A tryptophan, with its broad aromatic face, marks the helix of a Bacillales acylphosphatase that this nanobody is modelled to bind. Every effect described here is calculated at the interface of a predicted structure, and none is measured.

The target sequence is: MVRYHILVTGKVQGVGFRRFTQKQAVNLKIVGWVRNKLDGTVEIEAEGKPQNMNDFITLLWQGPLRAVVDQVQSQPIRGLKGYRRFVIKRNG

The starting nanobody is: QVQLQESGGGLVQAGGSLRLSCAASGSVSSSDPRTWYRQAPGKQREWVATMLSEDRPVYASSVEGRFTLSRDNAKNTVYLQMNSLKPEDTAVYYCNLLKDGRLYWGQGTQVTVSS

Backbone model:
Amino acid sequence: MVRYHILVTGKVQGVGFRRFTQKQAVNLKIVGWVRNKLDGTVEIEAEGKPQNMNDFITLLWQGPLRAVVDQVQSQPIRGLKGYRRFVIKRNG
Amino acid sequence: QVQLQESGGGLVQAGGSLRLSCAASGSVSSSDPRTWYRQAPGKQREWVATMLSEDRPVYASSVEGRFTLSRDNAKNTVYLQMNSLKPEDTAVYYCNLLKDGRLYWGQGTQVTVSS
């Protein structure tokens, strides 16, 4: 189990990105959350098995059909929060 | 460090086939996802297909049923078999690889489909 903080930049808000992220996370047994940020980015915190995390991040680079992803910045975080689900979190 | 090299592009008539190769060198694993994108002049880069871990391919709807991914692990190479090519498939095809949160890109290979 690994934990990552992820920021997605580009045309990524108002294009179904949070729902896309949640769907892929459920399929890959990734737990955590996704939210829109006021600066126009999408922020994610994710926990899962390393192989599933690589697949998850790769799919974030794709995004949903209407998205244009410029950058996916991912950083490992020490320790697990122990999330149980993948949720869409309130905007911050 | 990872390096990628695409090859196999060329000129082909509509209805024809090409096989693209994406060879990886350096510290890579068969668990490192490999993705094909394409870009036609004046258009945005378009996702084509991804070989996820455990050789699980996913395809864009515009190519599903015509394009097939495969992998040769001994050569660290992912292939894109392109059948039933159409003029709208004309583009530079790029391969990338994701390893430890970092993307590595190849230089691209030109595919031209004439009618």

Numbering runs sequentially along each chain rather than following an antibody scheme. The tryptophan is the target's Trp61, and the binder's Leu103, in CDR3, rests against it. Along the same target helix, binder Leu98 meets Ile57 and Thr58, Pro33 of CDR1 meets Asn54 and Thr58, and framework Trp47 meets Gln62. From CDR2, Leu52 lies against the target's Asp55 and Leu59, Ser53 hydrogen-bonds to Gln51 and Asp55, Glu54 touches Gln51, and Arg56 forms a salt bridge with Asp55.

Each trial makes substitutions in the reference, meaning the best design so far, and is compared with it.

The first trial, K99R, is predicted to strengthen binding. Neither lysine nor arginine at this CDR3 position holds a steady contact with the target, so the contacts leave the gain unexplained. Arg99 enters the reference.

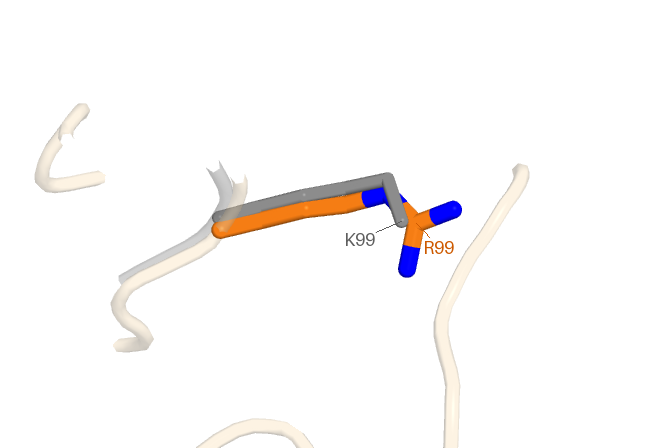
K99R, with no target residue near enough to draw; close-ups show the old side chain in gray, the new in orange and target residues in blue. Only one of the repeated predictions is pictured each time, with dashes for its possible hydrogen bonds; the text counts only contacts that most of the models share.

P33H is expected to reduce affinity sharply. Proline fits against the target's Asn54 and Thr58, whereas the histidine variant cannot be placed reliably. A larger, polar ring may crowd the helix, and losing proline may also loosen CDR1.

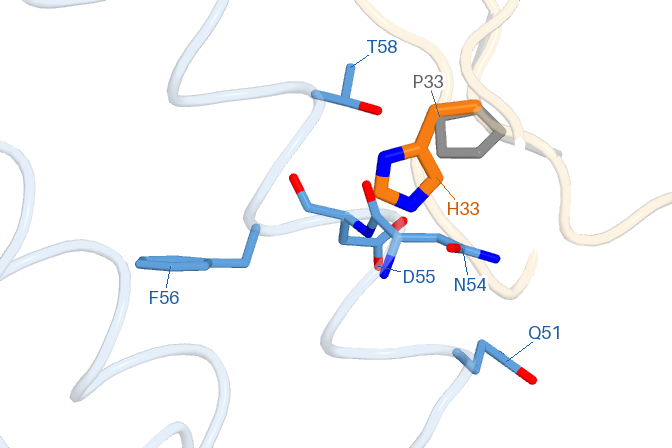
P33H beside target Gln51, Asn54, Asp55 and Thr58.

With P33L+L52E, predicted binding is greatly reduced, and no dependable complex emerges. Leucine is bulkier than proline, while glutamate puts a negative charge where Leu52 lay against the target's acidic Asp55 and nonpolar Leu59. Either substitution could be responsible.

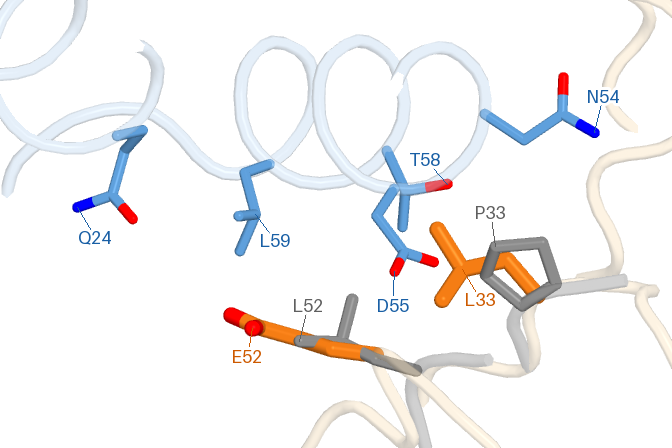
P33L+L52E with target Asn54, Asp55, Thr58 and Leu59.

R56W+L98K is predicted to be very harmful, leaving the binder's position uncertain. Tryptophan cannot replace the salt bridge from Arg56 to the target's Asp55, and lysine brings a charge to where Leu98 now packs against the target's Asn54 and Ile57. Their costs cannot be separated.

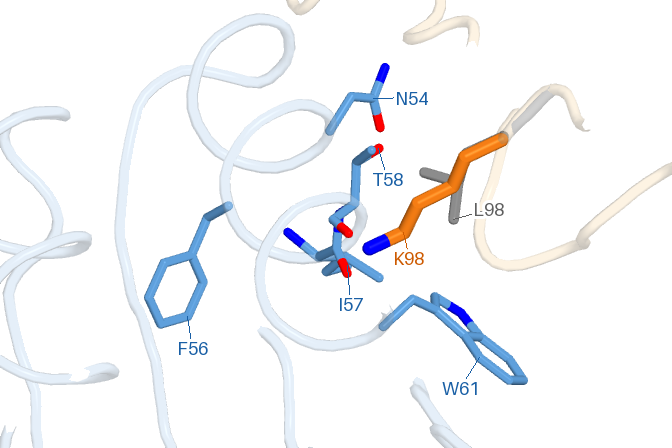
L98K near target Asn54, Ile57, Thr58 and Trp61.

L98Q alone is predicted to weaken binding severely, again without a trustworthy pose. Glutamine is close to leucine in size, which suggests that polarity is the problem: an amide covering the target's Ile57 would give up water without finding good hydrogen-bond partners.

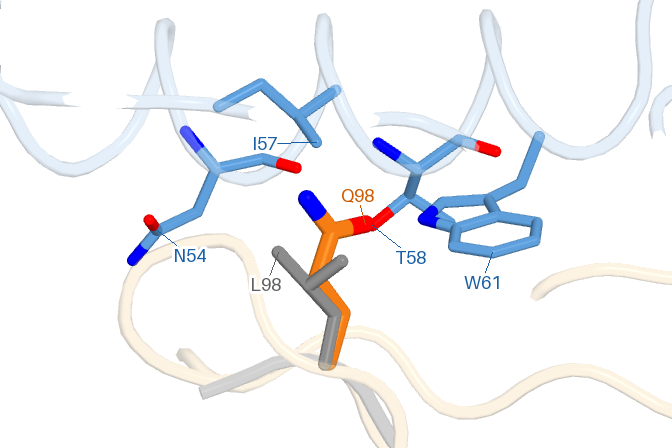
L98Q near target Asn54, Ile57, Thr58 and Trp61.

S31D+L103Q is expected to enhance affinity. In CDR1, Asp31 settles against the target's Gln51, which serine only grazed, while Gln103 keeps leucine's contact with Trp61. The fuller CDR1 contact may help, but neither substitution is tested alone. Both are carried forward.

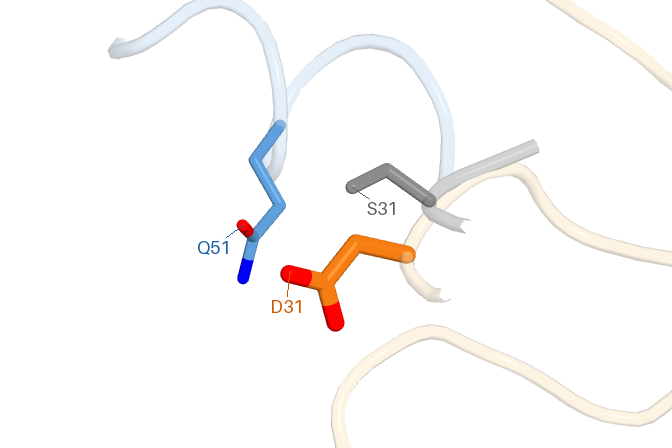
S31D next to target Gln51.

L52I+G101A is predicted to diminish binding drastically, and the variant has no convincing pose. Isoleucine branches nearer the backbone than leucine and may fit the target's Asp55 and Leu59 less well. In CDR3, the backbone of Gly101 hydrogen-bonds to Ser74 on a target strand, possibly in a conformation that alanine disfavors.

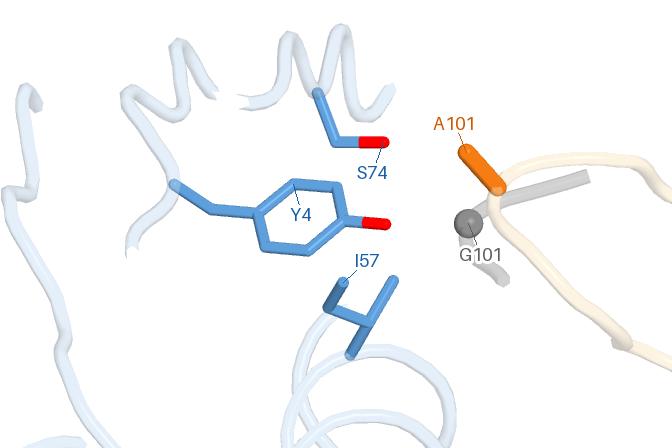
G101A with target Tyr4, Ile57 and Ser74.

After R102Q, predicted binding is essentially unchanged. Neither side chain at this CDR3 position engages the target steadily, so the charge appears dispensable. The reference keeps Arg102.

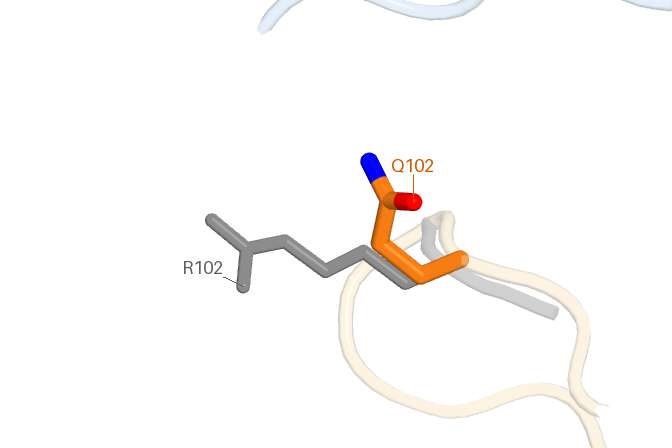
R102Q, with no target residue within drawing range.

L52E+S53V is expected to reduce affinity heavily, and the model cannot settle on a placement. Glutamate again brings like charge toward the target's Asp55. Valine also removes the hydroxyl of Ser53, which hydrogen-bonds to that aspartate through both side chain and backbone, so the blame may be shared.

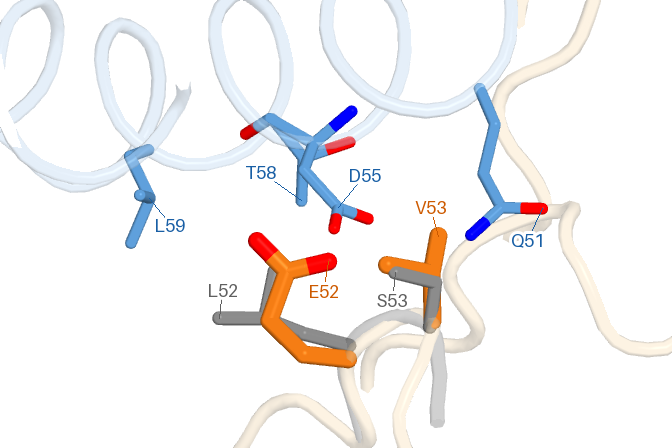
L52E+S53V facing target Gln51, Asp55, Thr58 and Leu59.

The CDR2 pair E54D+V58I is predicted to weaken binding. The binder's Glu54 only brushed the target's Gln51, but the shorter aspartate holds its charge close to the target's Asp55. Binder Ile58 gains faint contact with the target's Leu59 and Gln62, where valine had none. Repulsion plausibly outweighs that addition.

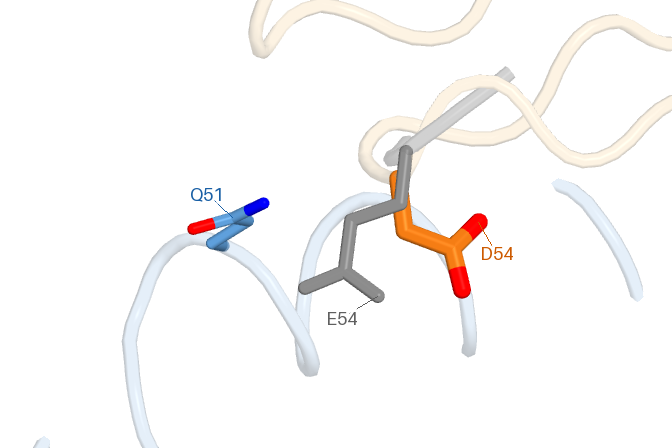
E54D beside target Gln51.

For D31T+R99K, predicted binding is much reduced, with no reliable pose. The pair replaces Asp31, which lay against the target's Gln51, and Arg99, which by now skims Asn54. Undoing the first trial's substitution may contribute, but threonine's share is unknown.

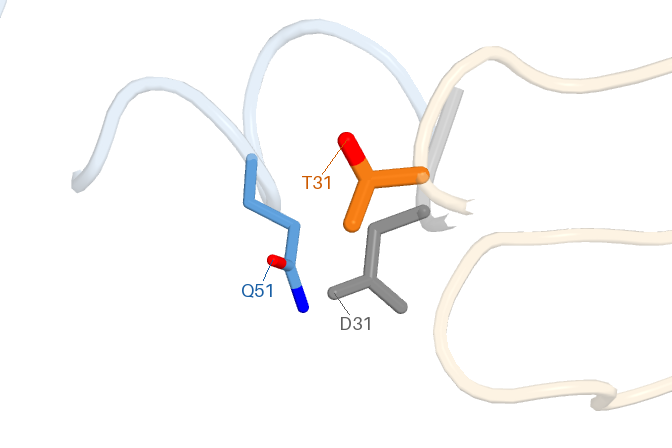
D31T beside target Gln51.

D100N is predicted to be highly harmful, and the binder's placement becomes doubtful. Asp100 in CDR3 makes a backbone hydrogen bond with the target's Asn54, which asparagine could in principle keep. The contacts therefore offer no explanation, although the carboxylate might help shape the loop.

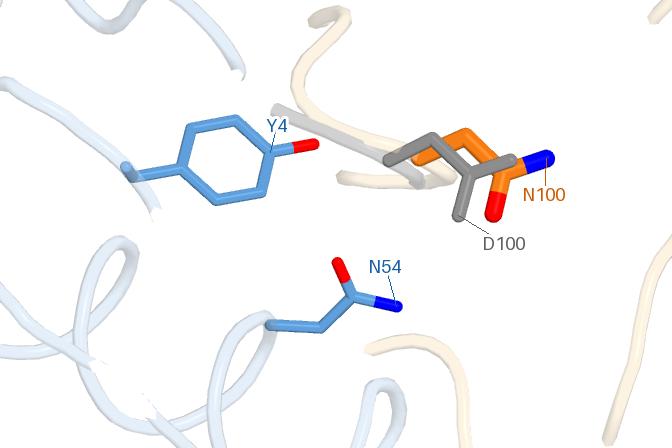
D100N with target Tyr4 and Asn54.

R99W is predicted to diminish binding greatly. Tryptophan makes no steady contact in place of arginine's light touch on the target's Asn54. Elsewhere, binder Leu98 loses its contact with Asn54, and Asp31 trades packing against Gln51 for a hydrogen bond. The bulky ring may act indirectly by disturbing CDR3.

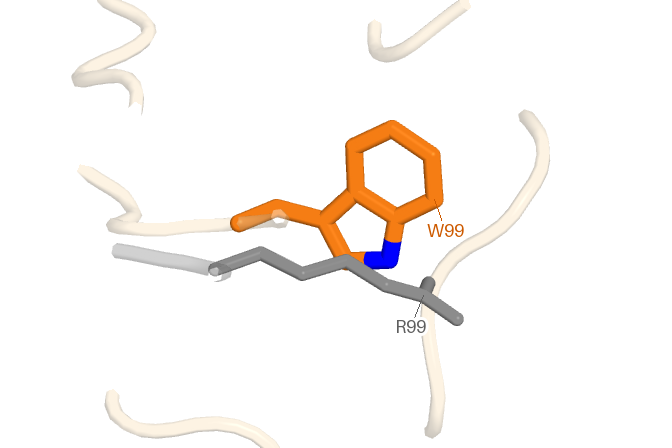
R99W, with no target residue close enough to show.

D31E is expected to reduce affinity by a wide margin. Glutamate keeps both the charge and the contact with the target's Gln51, so the contacts do not account for the loss. Its longer reach may place the carboxylate less comfortably.

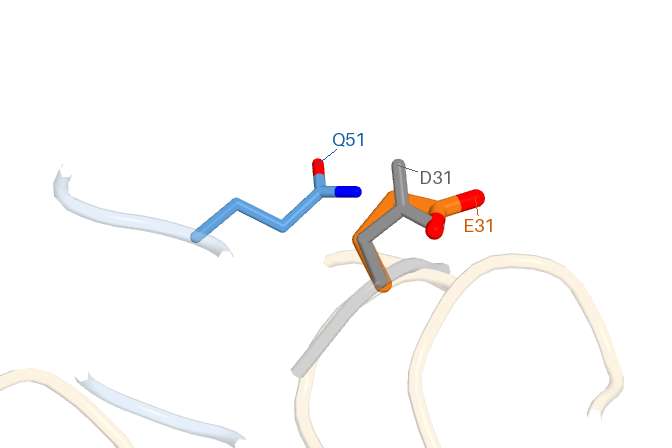
D31E against target Gln51.

D55G+Q103A is predicted to boost binding. The binder's position 55, in CDR2, has no steady target contact before or after, and Ala103 still touches the target's Trp61. Although Asp31 loses its packing against Gln51, the framework gains contacts: Tyr37 and Arg45 hydrogen-bond to the backbone of the target's Gln62 and Val69, respectively, and Gln44 meets Val68. Smaller side chains may let the binder settle differently, though neither substitution can take sole credit. Both join the reference.

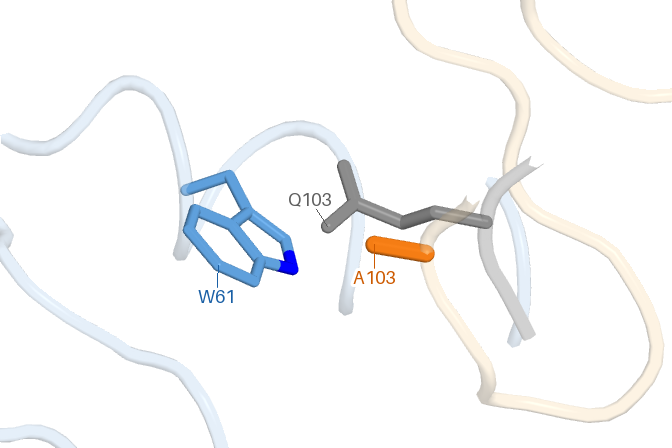
Q103A against target Trp61.

R102Q, tried on this new reference, is predicted to be harmless but brings no clear gain. Glutamine now hydrogen-bonds to the side chain and backbone of the target's Ser74, which arginine hardly reached. Such bonds may merely replace those made with water, and Arg102 stays.

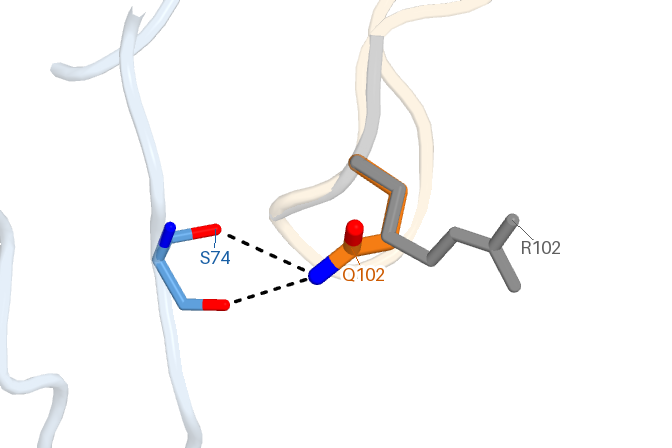
R102Q beside target Ser74.

With L98V, predicted binding is greatly improved. Valine contacts the same target residues that leucine does in the reference: Asn54, Ile57 and Thr58. Binder Leu52 gains contact with Thr58, while Pro33 loses a contact with Asp55 and Ser53 a hydrogen bond to Gln51. Unlike glutamine, valine keeps this position nonpolar, and its smaller size may allow a closer fit to the helix. Val98 is retained.

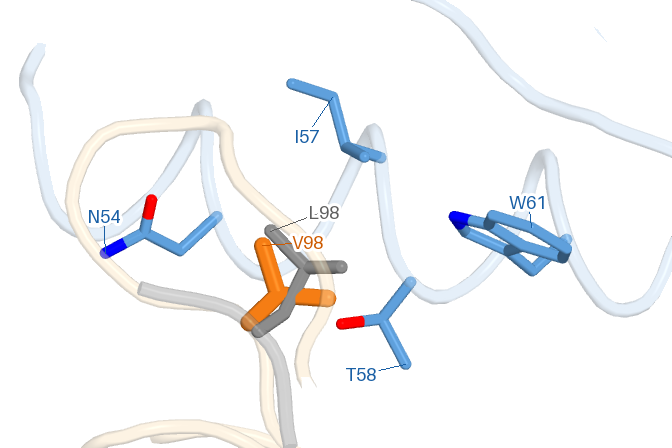
L98V among target Asn54, Ile57, Thr58 and Trp61.

P33V+D100L is predicted to weaken binding substantially. Val33 keeps proline's contacts with the target's Asn54 and Thr58 and adds Asp55. Leu100 retains a backbone hydrogen bond to the target's Tyr4 but loses the one to Asn54, which now bonds to the backbone of binder Asp31. Binder Leu52 also comes away from Thr58 and Leu59. That lost packing may be costly, whichever substitution causes it.

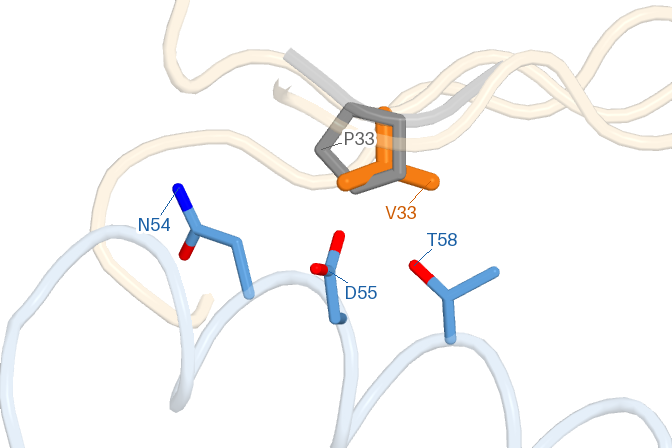
P33V with target Asn54, Asp55 and Thr58.

D31I leaves predicted binding about unchanged. Isoleucine lies against the target's Gln51, which aspartate now only grazes, yet the added contact brings no evident benefit. A negative charge seems unnecessary here in this reference, which nonetheless keeps Asp31.

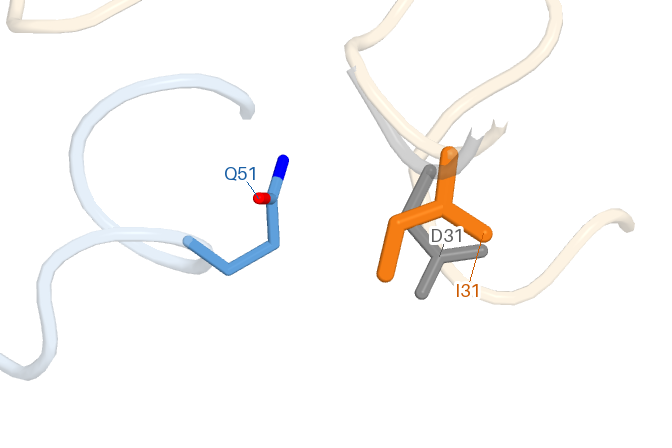
D31I against target Gln51.

The best design overall is the one produced by L98V, carrying S31D+D55G+L98V+K99R+L103A relative to the start. Its interface is modelled with confidence, and it is expected to bind far more strongly than the starting nanobody.

Its sequence is: QVQLQESGGGLVQAGGSLRLSCAASGSVSSDDPRTWYRQAPGKQREWVATMLSEGRPVYASSVEGRFTLSRDNAKNTVYLQMNSLKPEDTAVYYCNLVRDGRAYWGQGTQVTVSS

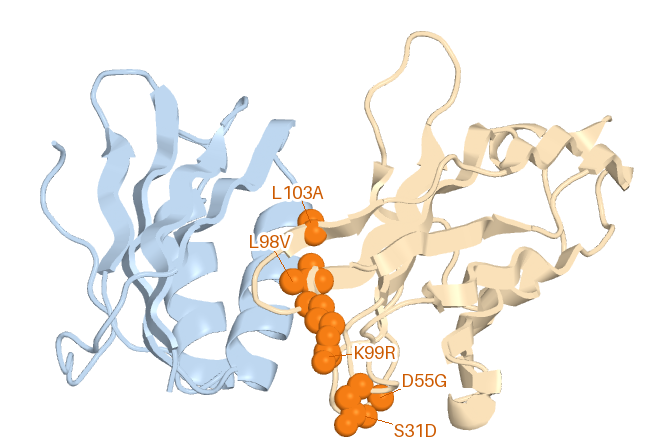
The final complex, with the target in pale blue, the binder in pale orange and side chains that differ from the start as orange spheres.

The predictions favor a binder that fits compact, nonpolar side chains against the target helix from Asn54 to Leu59. Valine at binder position 98 covers Ile57 and Thr58, with Pro33 and Leu52 alongside and Ser53 supplying hydrogen bonds to the target's Asp55. Every variant that replaces Pro33, Leu52 or Ser53 fares badly, although only Pro33 is tested alone. The target's Trp61 accepts a partner as small as Ala103, accompanied by framework Trp105.

Around this core, the predictions favor keeping Asp100 and Gly101, whose backbones bond to the target's Tyr4, Asn54 and Ser74, and Arg99, despite its scant direct contact. Framework Tyr37, Gln44, Arg45 and Trp47 extend the interface over the target's Gln62, Val68 and Val69. Binder position 102 accepts arginine or glutamine, and position 31 aspartate or isoleucine.

They disfavor polar side chains at binder position 98, histidine at 33, tryptophan at 99, asparagine at 100, glutamate at 31 and, probably, negative charge near the target's Asp55. They also reward fit over added contact, since the largest predicted gain comes from shortening a side chain while keeping it nonpolar.